# Nanobody design against a DUF2141 domain-containing protein from Aliiroseovarius

Target sequence: MKSIVFSTLLASSLATPAVAETLICTFDVTERHRDWVPAQITLIRDRDYGRDKVSAEIFRKSGKPFIPAKLMLSTDERIRFGFQNIDPSVTNAGGYARRDVGSARYSLTIYSDERPALLKATTKPETLGWSNLKVRFKGECKKK

Starting nanobody, numbered sequentially like the target: EVQLVESGGGLVQAGGSLRLSCVASGISVRTNFLAWYRQPPGNERDWVATIGYDVILYADSVKGRFTVSRDNAKNTLYLQMNSLEPEDTATYYCWDSDNNIWGQGTLVTVSS

Computed backbone of the complex, before any changes:
Amino acid sequence: MKSIVFSTLLASSLATPAVAETLICTFDVTERHRDWVPAQITLIRDRDYGRDKVSAEIFRKSGKPFIPAKLMLSTDERIRFGFQNIDPSVTNAGGYARRDVGSARYSLTIYSDERPALLKATTKPETLGWSNLKVRFKGECKKK
Amino acid sequence: EVQLVESGGGLVQAGGSLRLSCVASGISVRTNFLAWYRQPPGNERDWVATIGYDVILYADSVKGRFTVSRDNAKNTLYLQMNSLEPEDTATYYCWDSDNNIWGQGTLVTVSS
Repeated sequence: MKSIVFSTLLASSLATPAVAETLICTFDVTERHRDWVPAQITLIRDRDYGRDKVSAEIFRKSGKPFIPAKLMLSTDERIRFGFQNIDPSVTNAGGYARRDVGSARYSLTIYSDERPALLKATTKPETLGWSNLKVRFKGECKKK
Repeated sequence: EVQLVESGGGLVQAGGSLRLSCVASGISVRTNFLAWYRQPPGNERDWVATIGYDVILYADSVKGRFTVSRDNAKNTLYLQMNSLEPEDTATYYCWDSDNNIWGQGTLVTVSS
């Protein structure tokens, strides 16, 4: 599966400017965390305009159909995106009670080989000194 | 200057259909990340549908009844609304995610 590597020879079809590449990523998110960690992520890579986005059902339900994705790392072995949800409802996930505290940060890593994709998620309470809840889940990404 | 102008709202009976338009200028409906929202009277603005390149997504409440599409030549985003229900009554807005620009809205009223 070489769906994310740029080193392919594209000239055979004389491609015009690249359109966005869409990946559907699915993760083994446990029930306890599904209200703040997306089990399915649509990743839209818009390389021509630098507007990479993610979409997920839990974010769409909170009124955020697109969340900007920052390219954090791109090597021959892996590609990594970072994105954030600043939504007070996220603070109730993973045991926090305060709805006005915290945000969630996400890191999506996709490997060029057979390794599972990795979704890391961290809540960040607004109150100084509180521990972040950190979780990680394995999955796979497929070209749409 | 980016502008979005919605039209096509009106009064319709339950079970009816309506097609909303959002004419864009200053951006391309082909490449921009766009969405439809609605604001029921006295309530917050709710997400309805999203389009960006080949990605089209719908809120559960409208899935199967509403269809988003676009006409690149007219630079227009559409929302086809079928099987309308009184709870679909709202002001409908077009939104450009890339510039954070909203249209003025178009009112849809669904009567029993």

All structures and effects described here are a model's predictions, plausible but untested by experiment.

## Step 1: N32H and G52A

In the nanobody's CDR1, Asn32 hydrogen-bonds to target Arg51, while Gly52 in CDR2 only grazes target Phe66. Mutating both is predicted to diminish binding, so the starting sequence remains the working design. The variant has no reliable placement on the target. The bulkier histidine may be unable to reproduce asparagine's hydrogen bond, though this step cannot separate the two mutations.

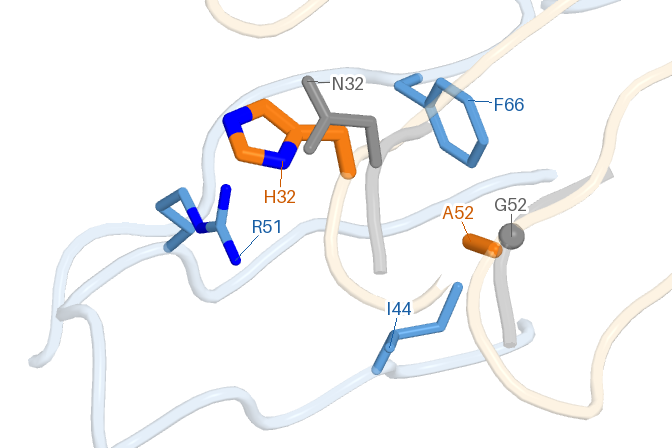
G52A and N32H near target Ile44, Arg51 and Phe66, with old side chains in gray, new ones in orange and target residues in blue. Dashes in these pictures mark polar contacts in a single prediction; a bond that most other predictions lack is treated as absent in the text.

## Step 2: V55T and S97R

Val55 in CDR2 rests against target Thr22, Thr42 and Ile44, and Ser97 in CDR3 brushes target Lys53 and Phe66. The variant comes out behind in the prediction and is set aside. Its position on the target is uncertain. Threonine puts a hydroxyl into a contact that valine makes with carbon alone, and arginine brings positive charge toward target Lys53; either could be unfavorable.

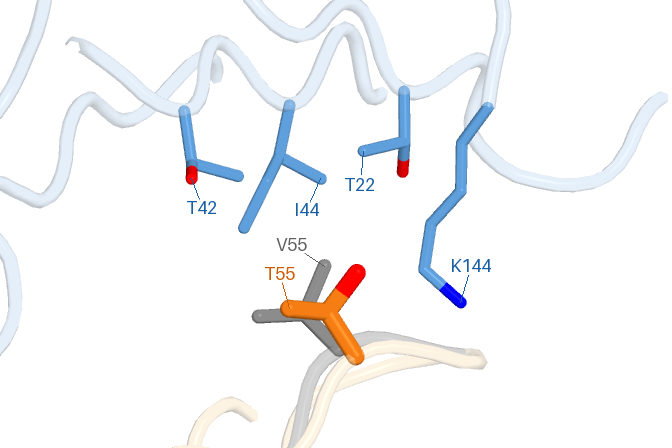
V55T, overlaid on the working design's pose, with target Thr22, Thr42, Ile44 and Lys144.

## Step 3: F33Y and L34V

Both mutations fall in CDR1, where Phe33 lies against target Ile44, Lys53 and Phe66, and Leu34 has only a glancing contact with that phenylalanine. Together they are predicted to diminish binding, and the working design stands. No convincing complex emerges. There may be no room for a hydroxyl on ring 33, or the smaller valine may alter how the loop is supported.

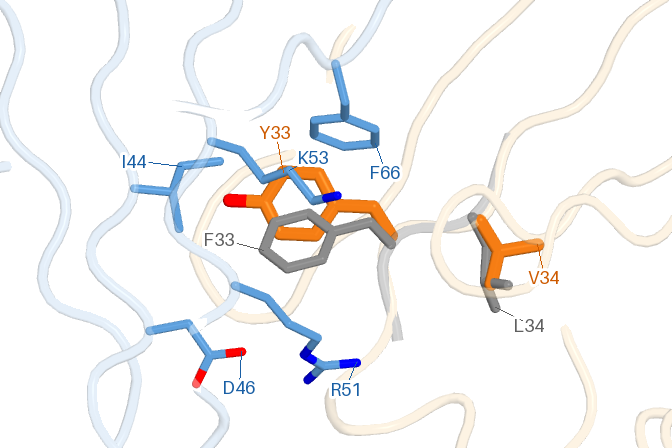
F33Y and L34V, overlaid on the working design's pose, with target Ile44, Lys53 and Phe66.

## Step 4: L57F and S97D

Leu57 in CDR2 leans on target Arg60, while the binder's Ser97 sits at the fringe of target Lys53 and Phe66. This pair is predicted to boost binding greatly and becomes the working design.

The new Phe57 reaches target Thr42 as well as Arg60. Asp97 forms a salt bridge with target Lys53 and presses against Phe66, although framework Tyr37 loses its packing on target Pro65. A broader side chain and a complementary charge probably both help, but their shares are unknown.

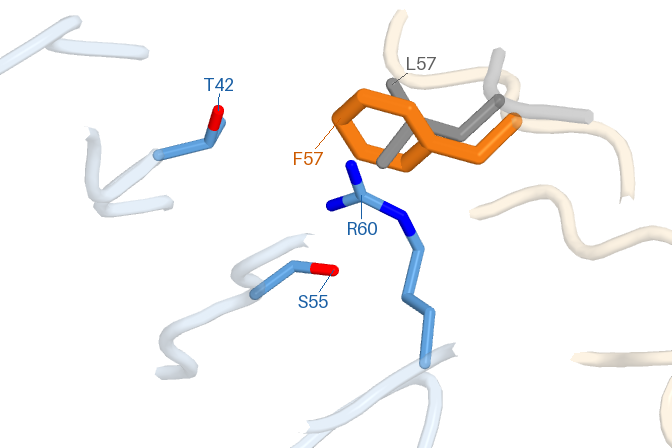
L57F beside target Thr42, Ser55 and Arg60.

## Step 5: S28D, G52A, I56T and D98E

The binder's Ser28 and Ile56 make no lasting contact with the target, and Gly52 skims target Phe66. Asp98 in CDR3 lies against target Arg51 and forms salt bridges with both it and Lys53. The variant comes out ahead in the prediction, and all four mutations are carried forward.

Ala52 now packs against target Phe66, as does the binder's Trp95. Glu98 keeps the bridge to target Lys53 and still touches Arg51, but no longer bridges to it. Asp28 and Thr56 remain without stable contacts. Closer packing around target Phe66 is a plausible explanation, though no mutation is isolated. G52A is tolerated here, which casts suspicion on N32H in step 1.

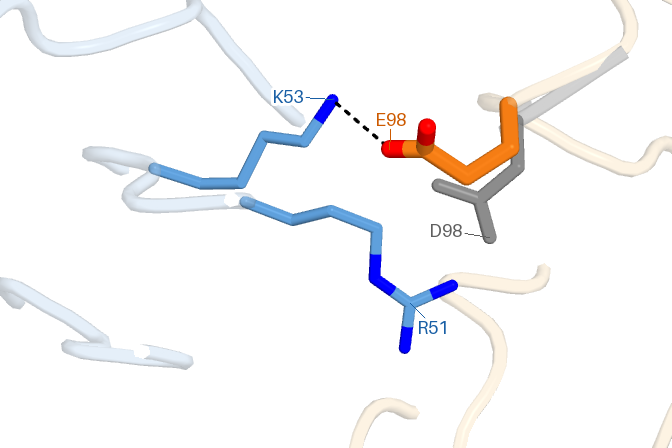
D98E beside target Arg51 and Lys53.

## Step 6: Y53L and F57I

In CDR2, Tyr53 sits against target Ala20 and Asp46 and hydrogen-bonds to Asp46 and Arg51, while Phe57 covers target Thr42 and Arg60. Replacing both rings is predicted to diminish binding, so neither mutation is kept.

Leu53 and Ile57 retain the packing partners, but leucine has no hydroxyl for the hydrogen bonds. The binder's Asn32 also loses its bond to target Arg51, and Trp47 leaves target Pro65. Framework Tyr37 shifts its hydrogen bond from the backbone of target Gly63 to that of Arg60. The weakened polar network likely contributes to the setback.

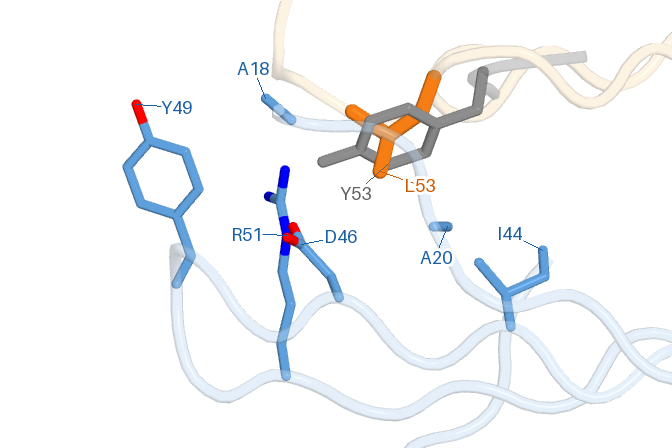
Y53L with target Ala20, Asp46 and Arg51.

## Step 7: N32E and F57K

The binder's Asn32 hydrogen-bonds to target Arg51, and its Phe57 contacts target Thr42 and Arg60. With both made charged, the variant comes out far behind in the prediction and is dropped. It finds no dependable binding position. Lys57 would face the like charge of target Arg60, which could outweigh any attraction between Glu32 and target Arg51.

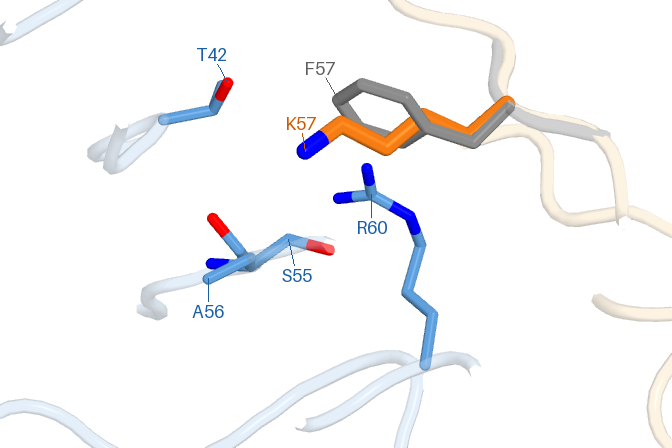
F57K, overlaid on the working design's pose, with target Thr42, Ser55 and Arg60.

## Step 8: D97S and E98Y

Asp97 and Glu98 in CDR3 each form a salt bridge with target Lys53, and they touch target Phe66 and Arg51 respectively. The mutations are predicted to diminish binding sharply, leaving the working design unchanged. The model cannot settle on a complex, probably because both negative charges facing this basic patch are gone.

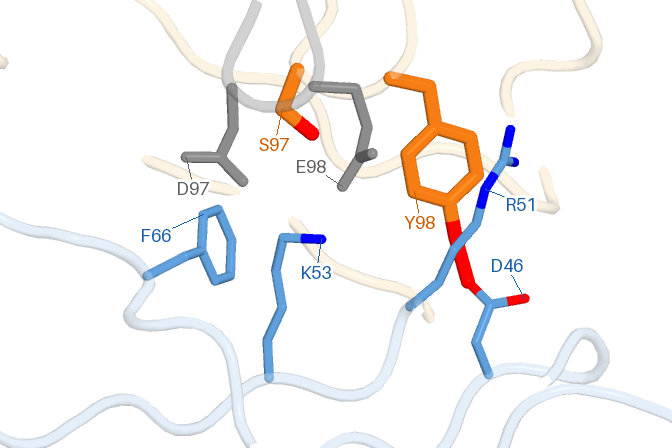
E98Y and D97S with target Arg51, Lys53 and Phe66.

## Step 9: F33E and Y53K

In the working design, Phe33 contacts target Ile44, Asp46, Arg51, Lys53 and Phe66, and Tyr53 hydrogen-bonds to target Asp46 and Arg51. The prediction puts this variant far behind, and it is discarded. Its docking is unresolved. Although opposite charges are available nearby, glutamate likely cannot replace a ring against target Ile44 and Phe66, and lysine cannot accept a hydrogen bond from arginine.

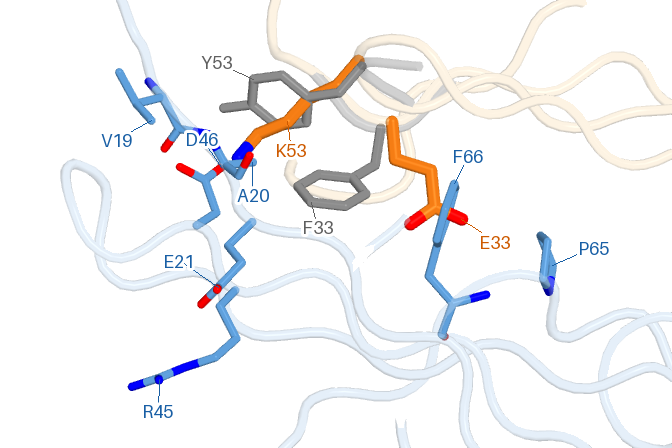
F33E and Y53K, overlaid on the working design's pose, with target Ala20, Asp46 and Phe66.

## Step 10: N32P, L34M, Y53H and F57W

The binder's Asn32 and Tyr53 both hydrogen-bond to target Arg51, with Tyr53 also bonding to Asp46. Its Leu34 grazes target Phe66, and its Phe57 lies on target Thr42 and Arg60. The set is predicted to diminish binding severely and is not adopted. No trustworthy arrangement is found. Proline removes a hydrogen-bonding side chain and constrains CDR1, while the differently sized rings may fit poorly; the cause cannot be narrowed further.

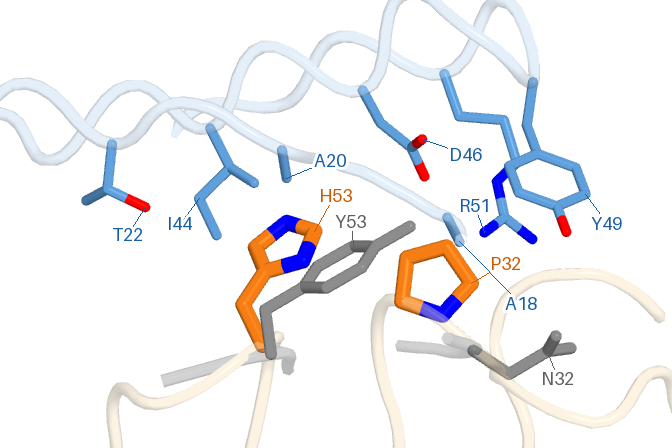
Y53H and N32P, overlaid on the working design's pose, with target Ala20, Asp46 and Arg51.

## Step 11: D97S and E98F

These mutations replace the CDR3 acids that bridge to target Lys53 and rest on target Phe66 and Arg51. The result lands far behind in the prediction, so both acids stay. As in step 8, the nanobody has no well-defined position. An aromatic ring at 98, with or without a hydroxyl, apparently does not compensate for the missing charges.

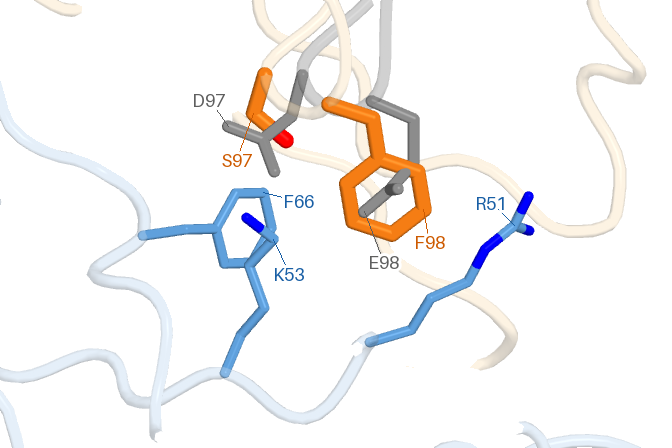
E98F and D97S with target Arg51, Lys53 and Phe66.

## Step 12: N32R, T56I, D97N and E98F

The binder's Asn32 bonds to target Arg51, Thr56 has no persistent partner, and Asp97 and Glu98 pair with target Lys53. This combination is predicted to diminish binding greatly, and the working design holds. The complex is again indeterminate. Asparagine keeps aspartate's shape without its charge, phenylalanine removes the other acid, and Arg32 adds a positive charge near target Arg51, so poor electrostatics is the likely cause.

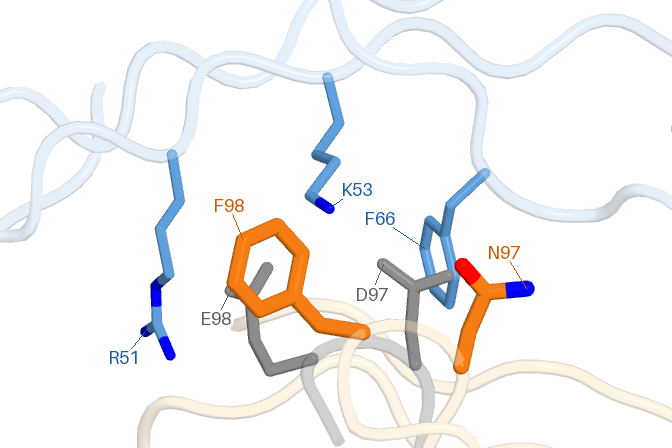
E98F and D97N, overlaid on the working design's pose, with target Arg51, Lys53 and Phe66.

## Step 13: L34V, I51V, Y53K and E98M

The binder's Leu34 and Ile51 only skim target Phe66. Its Tyr53 hydrogen-bonds to target Asp46 and Arg51, and its Glu98 bridges to target Lys53. The variant comes out far behind in the prediction and is left aside.

Both valines stay marginal to the interface. The binder's new Lys53 touches target Ile44 and forms a salt bridge with Asp46. Met98 lies against target Arg51 and makes a backbone hydrogen bond with it, but has no charge to offer target Lys53. Binder Val55 gains contact with target Lys144. In CDR1, however, Thr31 loses target Tyr49, and both Thr31 and Asn32 lose their bonds to target Arg51. The new contacts appear too little to offset these losses.

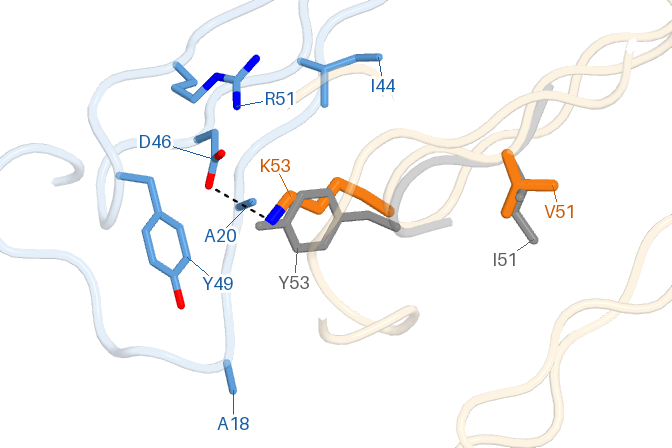
Y53K and I51V with target Ile44, Asp46 and Arg51.

## Step 14: T31I, F33I, T50E and D97Y

The binder's Thr31 touches target Ala18 and Tyr49 and makes a backbone hydrogen bond with Arg51. Its Phe33, Thr50 and Asp97 all meet target Phe66, with Thr50 also on Pro65 and Asp97 bridging to Lys53. Changing all four is predicted to diminish binding markedly, and none is retained. No credible binding mode results. Losing a ring and a salt bridge while placing a charge against nonpolar residues could each do harm.

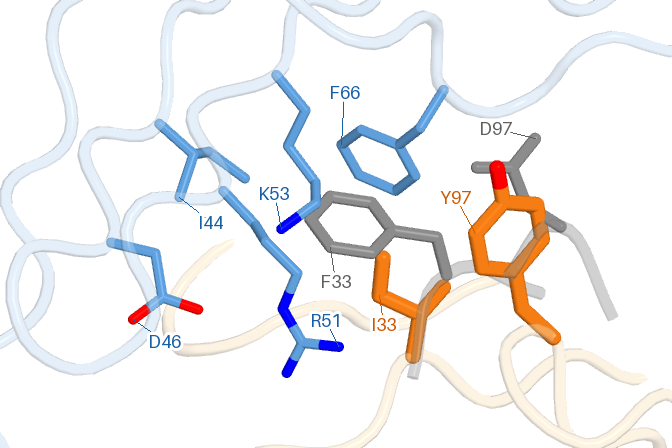
F33I and D97Y with target Ile44, Lys53 and Phe66.

## Step 15: F57E and D97F

The binder's Phe57 rests on target Thr42 and Arg60, and its Asp97 pairs with target Lys53 beside Phe66. Exchanging ring for acid and acid for ring leaves the variant far behind in the prediction, so the working design stays. The model gives no firm placement. Glutamate might attract target Arg60 but offers less packing surface, and Phe97 cannot form the salt bridge.

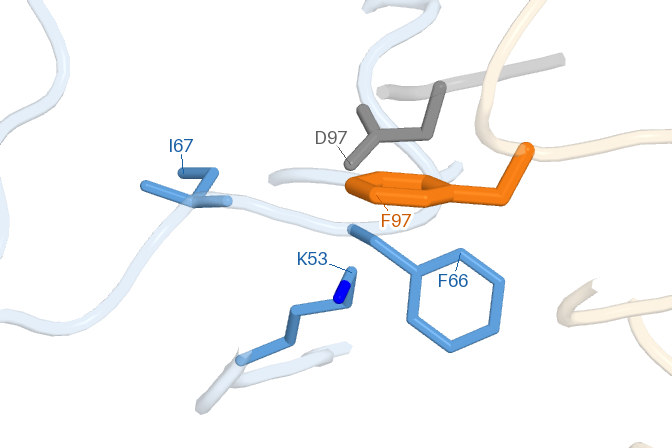
D97F with target Lys53, Phe66 and Ile67.

## Step 16: D54Y and F57M

In CDR2, Asp54 now only brushes target Thr22 and Lys144, while Phe57 spans target Thr42 and Arg60. The pair is predicted to diminish binding substantially and is not kept.

Tyr54 finds no stable partner, and Met57 keeps target Arg60 but trades Thr42 for Ser55. Binder Asn32, Tyr37 and Trp47 lose contacts with target Arg51, Gly63 and Pro65 respectively. Such scattered losses suggest that the nanobody sits differently, though either mutation could be responsible.

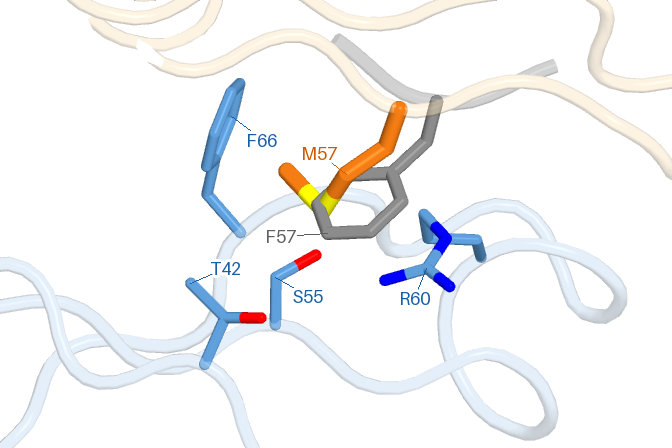
F57M with target Thr42, Ser55 and Arg60.

## The final design

The best design comes from step 5 and carries S28D, G52A, I56T, L57F, S97D and D98E. It comes out far ahead of the start in the prediction, with a confidently modelled interface.

Final sequence: EVQLVESGGGLVQAGGSLRLSCVASGIDVRTNFLAWYRQPPGNERDWVATIAYDVTFYADSVKGRFTVSRDNAKNTLYLQMNSLEPEDTATYYCWDDENNIWGQGTLVTVSS

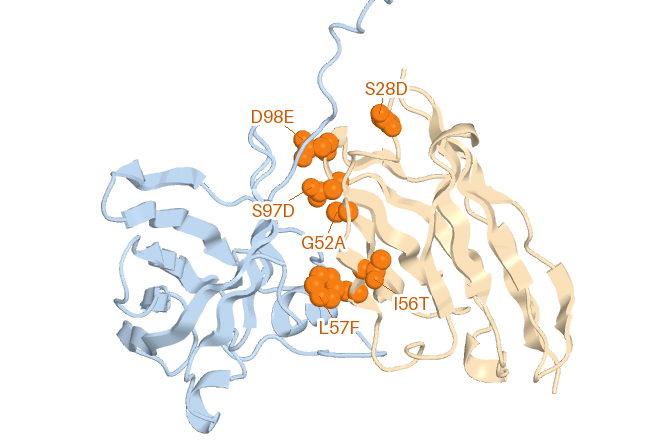
The whole final complex, with the target in pale blue, the nanobody in pale orange and side chains that differ from the start as orange spheres.

## What this target wants from a binder

The predictions favor acids at binder positions 97 and 98, facing target Lys53 and Arg51. They also favor neutral hydrogen-bonding partners for target Arg51: Asn32, the backbone contact at Thr31, and Tyr53, which reaches target Asp46 too.

Around target Pro65 and Phe66, the favored surface is uncharged apart from Asp97, and comprises binder Phe33, Tyr37, Trp47, Thr50, Ala52 and Trp95. Binder Val55 covers target Thr22, Thr42 and Ile44, and phenylalanine is the best-performing residue tried at binder position 57, against target Thr42 and Arg60.

The predictions argue against removing the CDR3 acids, adding positive charge near the target's basic residues, or replacing Asn32, Phe33, Tyr53 or Phe57 in the binder, even when a new salt bridge looks possible. Because every step combines mutations, these preferences for individual positions remain inferences.